Engineer: The binder covers a strand edge and the neighbouring helical surface of a DUF4286 domain-containing protein from Capnocytophaga.

The target is: MPYVFNLFINWLQSYELFIIFAKNKWVMYVYNLTVVISDEVFPQWQEWLQNVYLPTINTNKAIERVRVFKVLNVPEKHYAIHHETTSPAQLLYFIEHTIPKLLQQSAESFGEKVLFWGTQLKEVKSEE

The starting minibinder, of 83 residues, is: MSKKEKLKVTLGFEGTPPPSAQQLYVGNKDKGIVAMVTNPELNKEAPVIVLDKGKRYKGTAILRKEGDKYYLDADATEDDDED

How do they fit together?

Analyst: Binder strand 2 pairs with the target backbone at F116 and G118, while strands 3 to 5 meet the helical stretch from target E96 to Q104. The complexes are computer models, so every binding outcome is a prediction rather than a measurement. Each mutant is built on, and compared with, the best design so far, called the template.

Engineer: What does N28V+I33L do?

Analyst: It is predicted to be tolerated, without gain, so the template stays. Both binder positions only graze target A107 before and after, apparently leaving little for hydrophobic side chains to do.

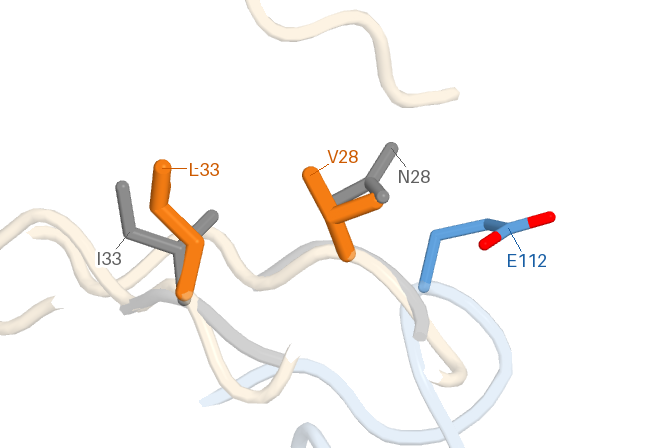
N28V+I33L near target E112, with old side chains gray, new ones orange and target residues blue. The close-ups each come from a single predicted structure, whose polar contacts are dashed; only those that persist from model to model count as bonds in the text.

Engineer: And K29S?

Analyst: It comes out level in the prediction. This loop lysine rests against target S109, whereas serine only skims the area, suggesting that the contact is dispensable.

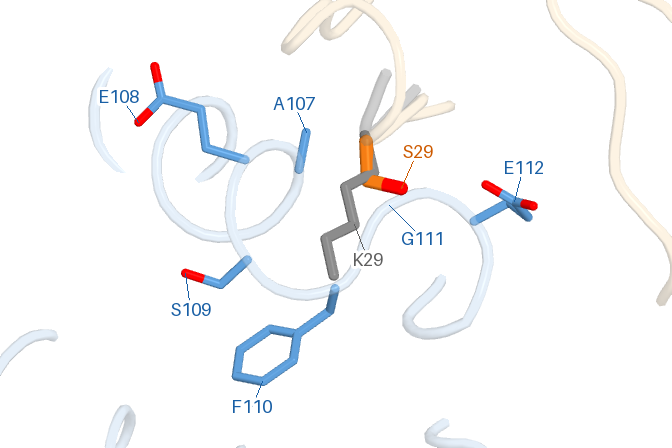
K29S beside target residues A107 through E112.

Engineer: How about G12K+V34T?

Analyst: The pair is predicted to be tolerated. Position 12, on strand 1, hardly reaches target E112 either way. On strand 3, the more polar threonine keeps valine's contact with target Q104 but loses L103, while binder Q22 gains a hydrogen bond to target Q120.

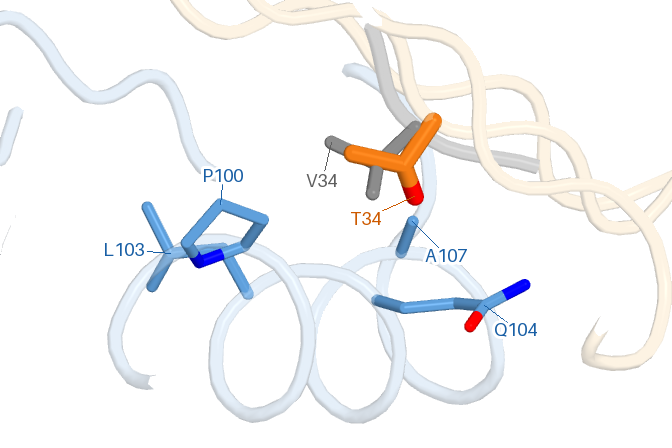
V34T with target P100, L103, Q104 and A107.

Engineer: What happens with G27E+K29L?

Analyst: The prediction is essentially unchanged. Where glycine offers almost nothing, glutamate lies against target L103, A107 and F116 and hydrogen-bonds to S106 and the A107 backbone. Leucine keeps target S109 and adds E108. The contacts don't explain why this brings no benefit.

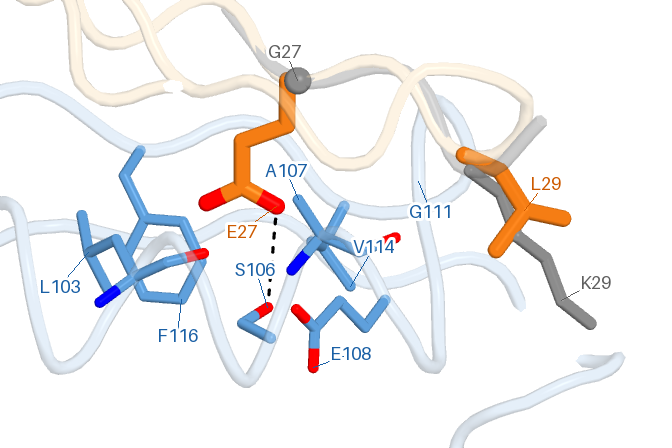
G27E+K29L with target L103, S106, A107, E108 and F116.

Engineer: And Q22I+V34R?

Analyst: That mutant comes out far behind in the prediction, with no reliable bound arrangement. In the template, Q22 hydrogen-bonds to the target Q120 backbone and V34 sits against target L103 and Q104. Isoleucine cannot make that bond, and a long, charged arginine may fit poorly against the helix. Either could be responsible.

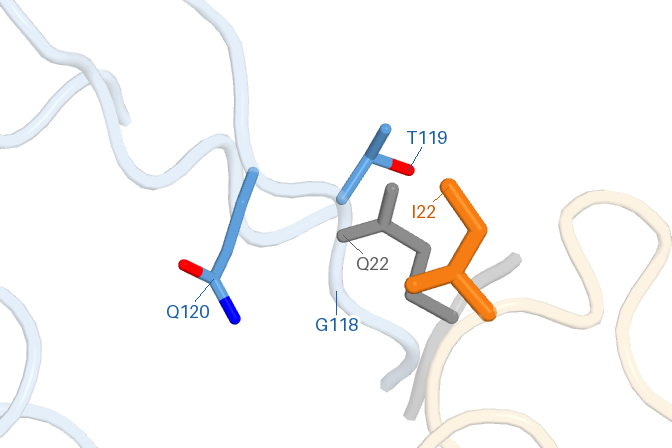
Q22I with target G118, T119 and Q120.

Engineer: What about Q23H+N28S?

Analyst: It is predicted to be advantageous and becomes the template. Like glutamine, histidine touches and hydrogen-bonds to target Y31 while pairing with the G118 backbone. Serine stays peripheral. A rigid ring may suit the target tyrosine better, but the contacts hardly differ and neither mutation is isolated.

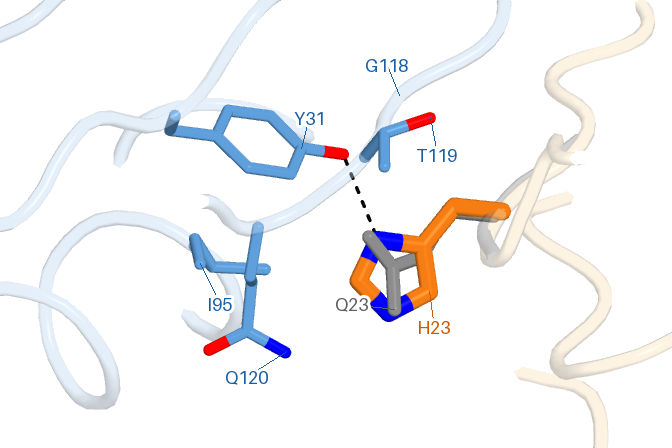
Q23H with target Y31, I95, G118 and Q120.

Engineer: How does A21G+H23Q fare?

Analyst: It is predicted to be severely damaging. Glycine removes the loop methyl group resting on target W117 and may loosen the approach to strand 2. Glutamine keeps histidine's contacts, but that reversal may also contribute.

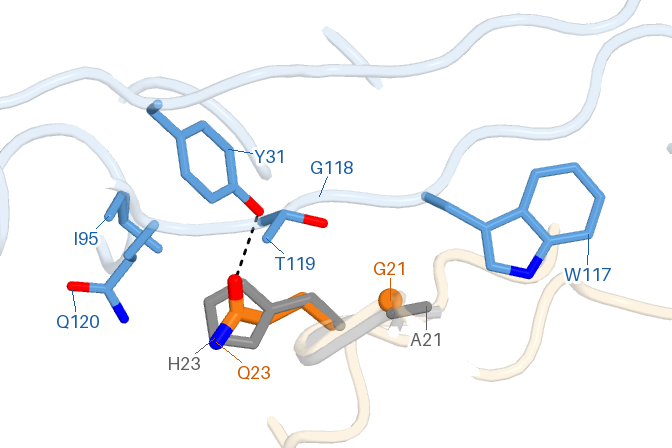
A21G+H23Q with target Y31, W117, G118 and T119.

Engineer: And E82A?

Analyst: The prediction shows no real change. This glutamate near the binder's end only brushes target Y93 and H97, and alanine has no lasting contact, so little seems to be at stake.

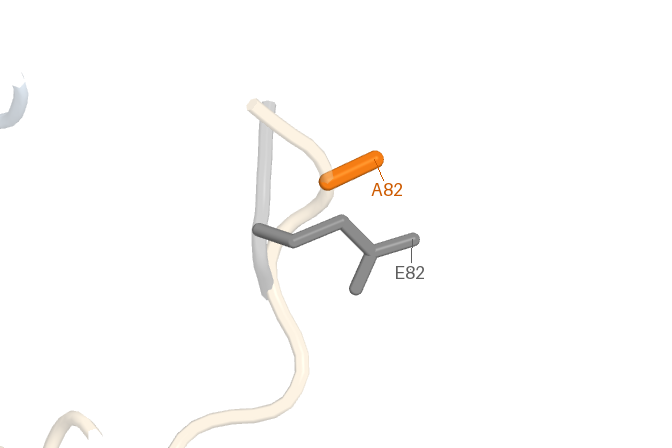
E82A, with no target residue near enough to draw.

Engineer: What does H23L do?

Analyst: It comes out behind in the prediction. Leucine preserves backbone pairing with target G118 but loses both the hydrogen bond and the packing with Y31. Binder R56 also loses its bond to target E96. Position 23 appears to favor a side chain that can hydrogen-bond.

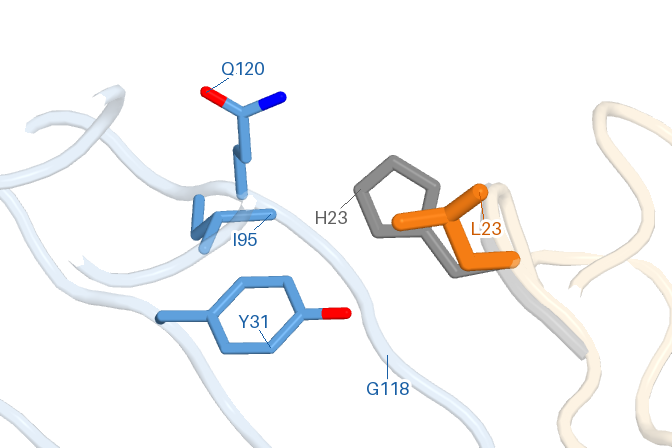
H23L with target Y31, I95, G118 and Q120.

Engineer: How about Y25F+G27A?

Analyst: These are predicted to be tolerated, and the template stays. Phenylalanine gives up tyrosine's hydrogen bond to target Y31 but still nestles among L33, I99, L103, F116 and W117. Alanine adds contact with target A107. The ring probably matters more than the hydroxyl, though alanine could mask a loss.

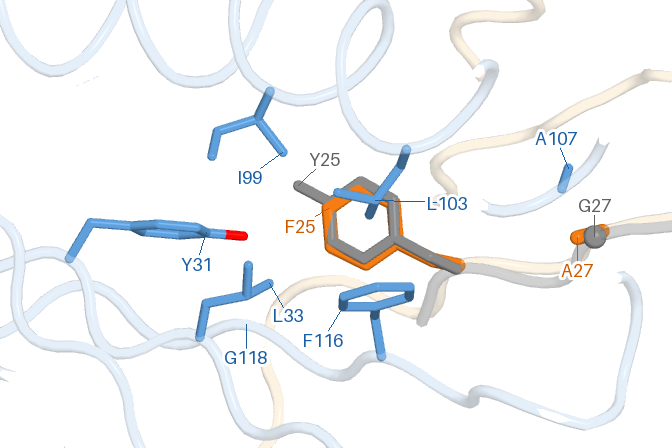
Y25F+G27A with target Y31, L33, I99, L103, A107 and F116.

Engineer: And L51V?

Analyst: It comes out ahead in the prediction and is carried forward. On strand 4, valine still meets target P100, K101 and Q104, although a backbone hydrogen bond to Q104 goes. Binder I49 now reaches target E96 and P100, and binder M36 reaches target I95. The shorter, strand-favoring residue may let the sheet settle against the helix.

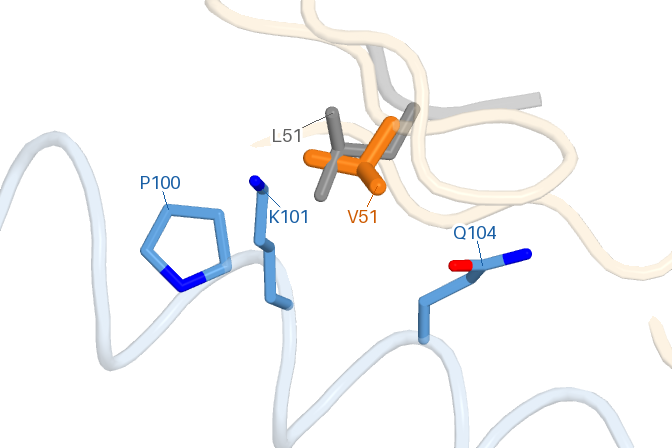
L51V with target P100, K101 and Q104.

Engineer: What happens with S28N+D52Q?

Analyst: The pair is predicted to be advantageous, and both enter the template. The restored asparagine only grazes target A107. On strand 4, glutamine just reaches target Q104, where aspartate has no steady contact. Removing a negative charge might help, but such faint contacts don't explain the gain.

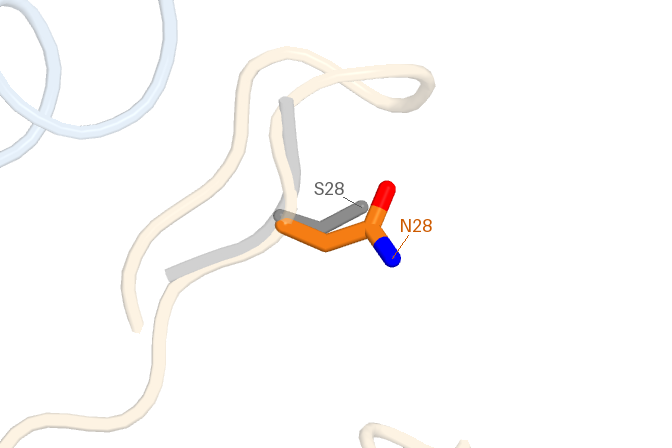
S28N, with no target residue near enough to draw.

Engineer: What about K29G?

Analyst: It ties with the template in the prediction. Glycine gives up lysine's contact with target S109, as serine does, again suggesting that this loop side chain contributes little.

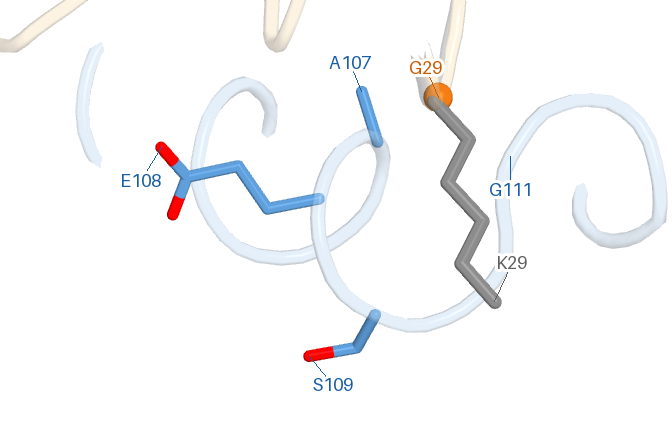
K29G with target A107, E108, S109 and G111.

Engineer: And H23L+V51W?

Analyst: This mutant falls far behind in the prediction. Leucine touches target Y31 but cannot hydrogen-bond to it. Tryptophan keeps target P100 and Q104 but loses K101, and binder Y25 and M36 lose target W117 and I95, respectively. Bulk at 51 may displace the sheet, adding to the penalty H23L carries alone.

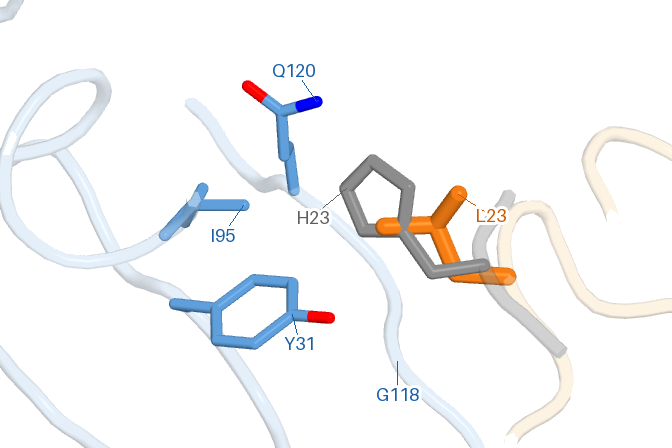
H23L with target Y31, I95, G118 and Q120.

Engineer: How does Q22L fare?

Analyst: It is predicted to be damaging. Backbone pairing with target G118 survives, but leucine loses glutamine's packing against T119 and Q120 and its hydrogen bond to the Q120 backbone. Binder S20 also loses its bond to target T119, so the amide may secure this end of the strand.

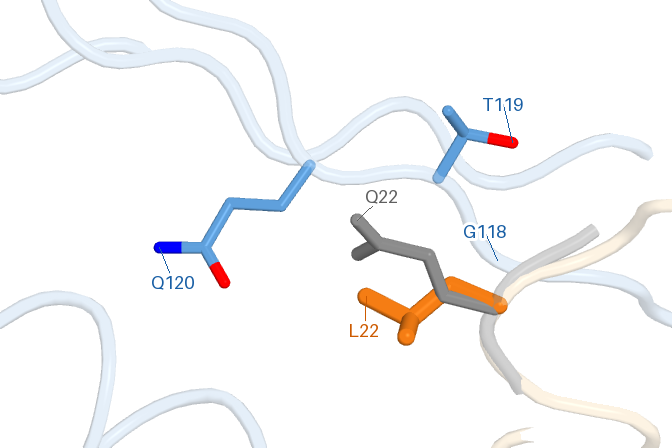
Q22L with target G118, T119 and Q120.

Engineer: What about E14F+H23V?

Analyst: The pair comes out behind in the prediction. Phenylalanine, like glutamate, scarcely reaches target L115. Valine keeps the backbone pairing but loses target Y31, which echoes H23L, although its share of the loss is not isolated.

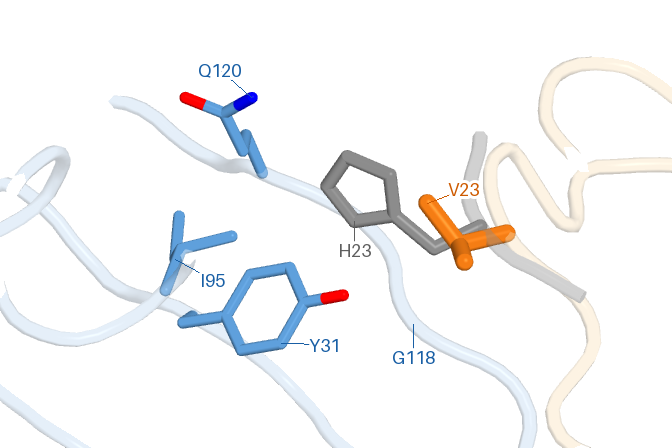
H23V with target Y31, I95, G118 and Q120.

Engineer: And E14P?

Analyst: It is predicted to be advantageous and joins the template. Where glutamate only skims target L115, proline sits against both L115 and E112. Its ring restricts the backbone and may hold this loop in a shape that fits the target.

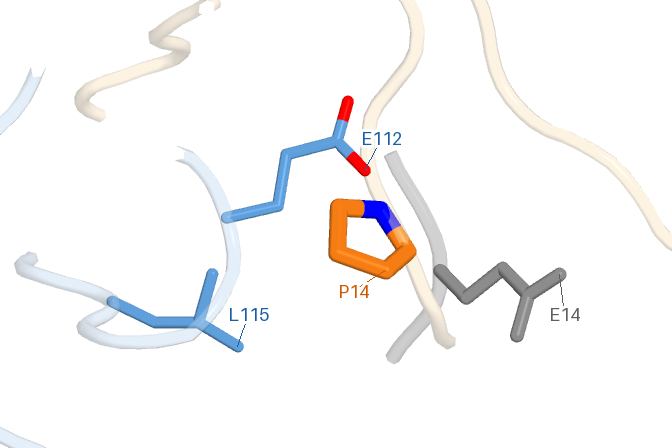
E14P with target E112 and L115.

Engineer: What does I49W do?

Analyst: It lands far behind in the prediction. Isoleucine on strand 4 meets target E96 and P100, but tryptophan keeps only P100. Binder P14 also loses both its partners, and binder Y25 loses target W117, suggesting that the large ring shifts the whole binder.

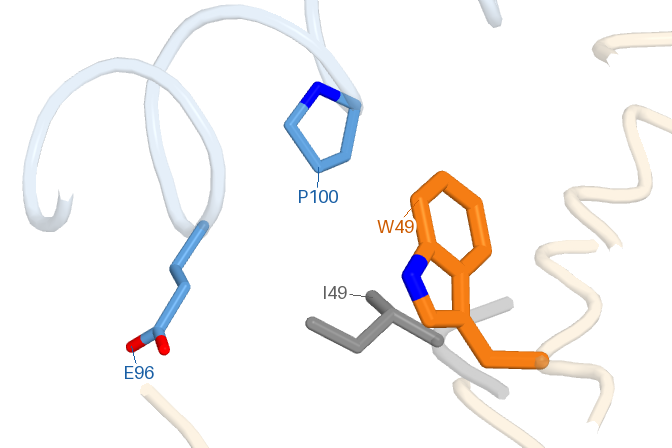
I49W with target E96 and P100.

Engineer: How about M36L?

Analyst: It is predicted to be damaging. Methionine on strand 3 lies against target I95, which leucine hardly reaches. The longer, unbranched chain probably spans that gap better.

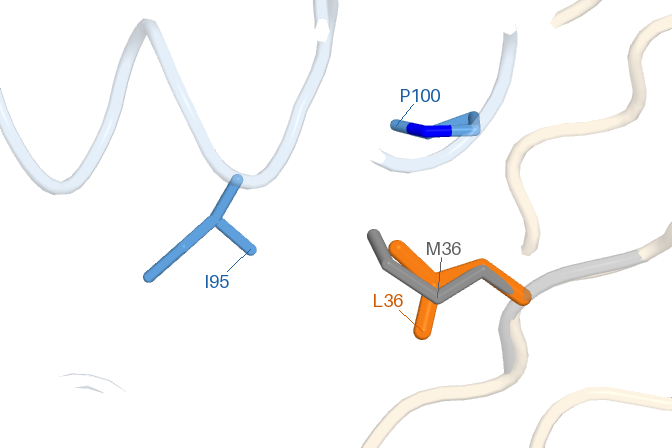
M36L with target I95 and P100.

Engineer: Which design is best overall?

Analyst: The one carrying E14P+Q23H+L51V+D52Q, with position 28 back to asparagine. It comes out far ahead of the start in the prediction, with a confidently modelled interface.

Its sequence is: MSKKEKLKVTLGFPGTPPPSAQHLYVGNKDKGIVAMVTNPELNKEAPVIVVQKGKRYKGTAILRKEGDKYYLDADATEDDDED

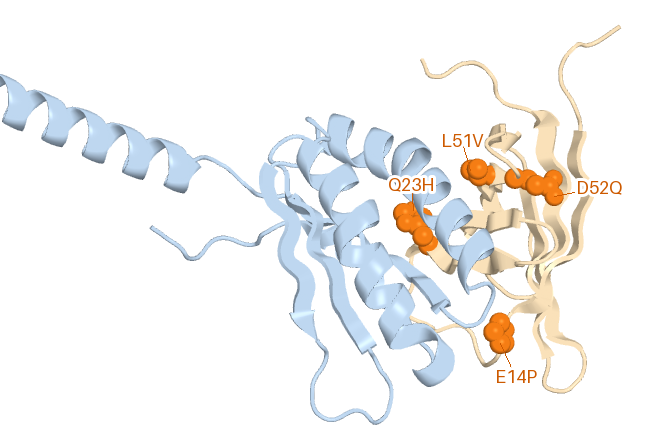
The whole final complex, with the target pale blue, the binder pale orange and side chains that differ from the start as orange spheres.

Engineer: So what does this target want from a binder?

Analyst: The predictions favor a strand paired with target F116 and G118, supported by hydrogen-bonding side chains: glutamine at binder position 22 for the target Q120 backbone, and histidine at 23 for target Y31. An aromatic ring at 25 fills the hydrophobic patch between strand and helix. In the preceding loop, they favor proline at 14 against target L115 and probably alanine at 21 against target W117.

Against the helix, the preference is for moderately sized hydrophobic binder residues: M36, I49 and V51. Glutamine at 52 accompanies a gain of unclear origin, while positions 27, 29 and 82 accept the changes tried.

The predictions argue against aliphatic replacements at 22 or 23, leucine at 36 and tryptophan at 49. Glycine at 21, arginine at 34 and tryptophan at 51 are also suspect, though each appears only alongside another mutation.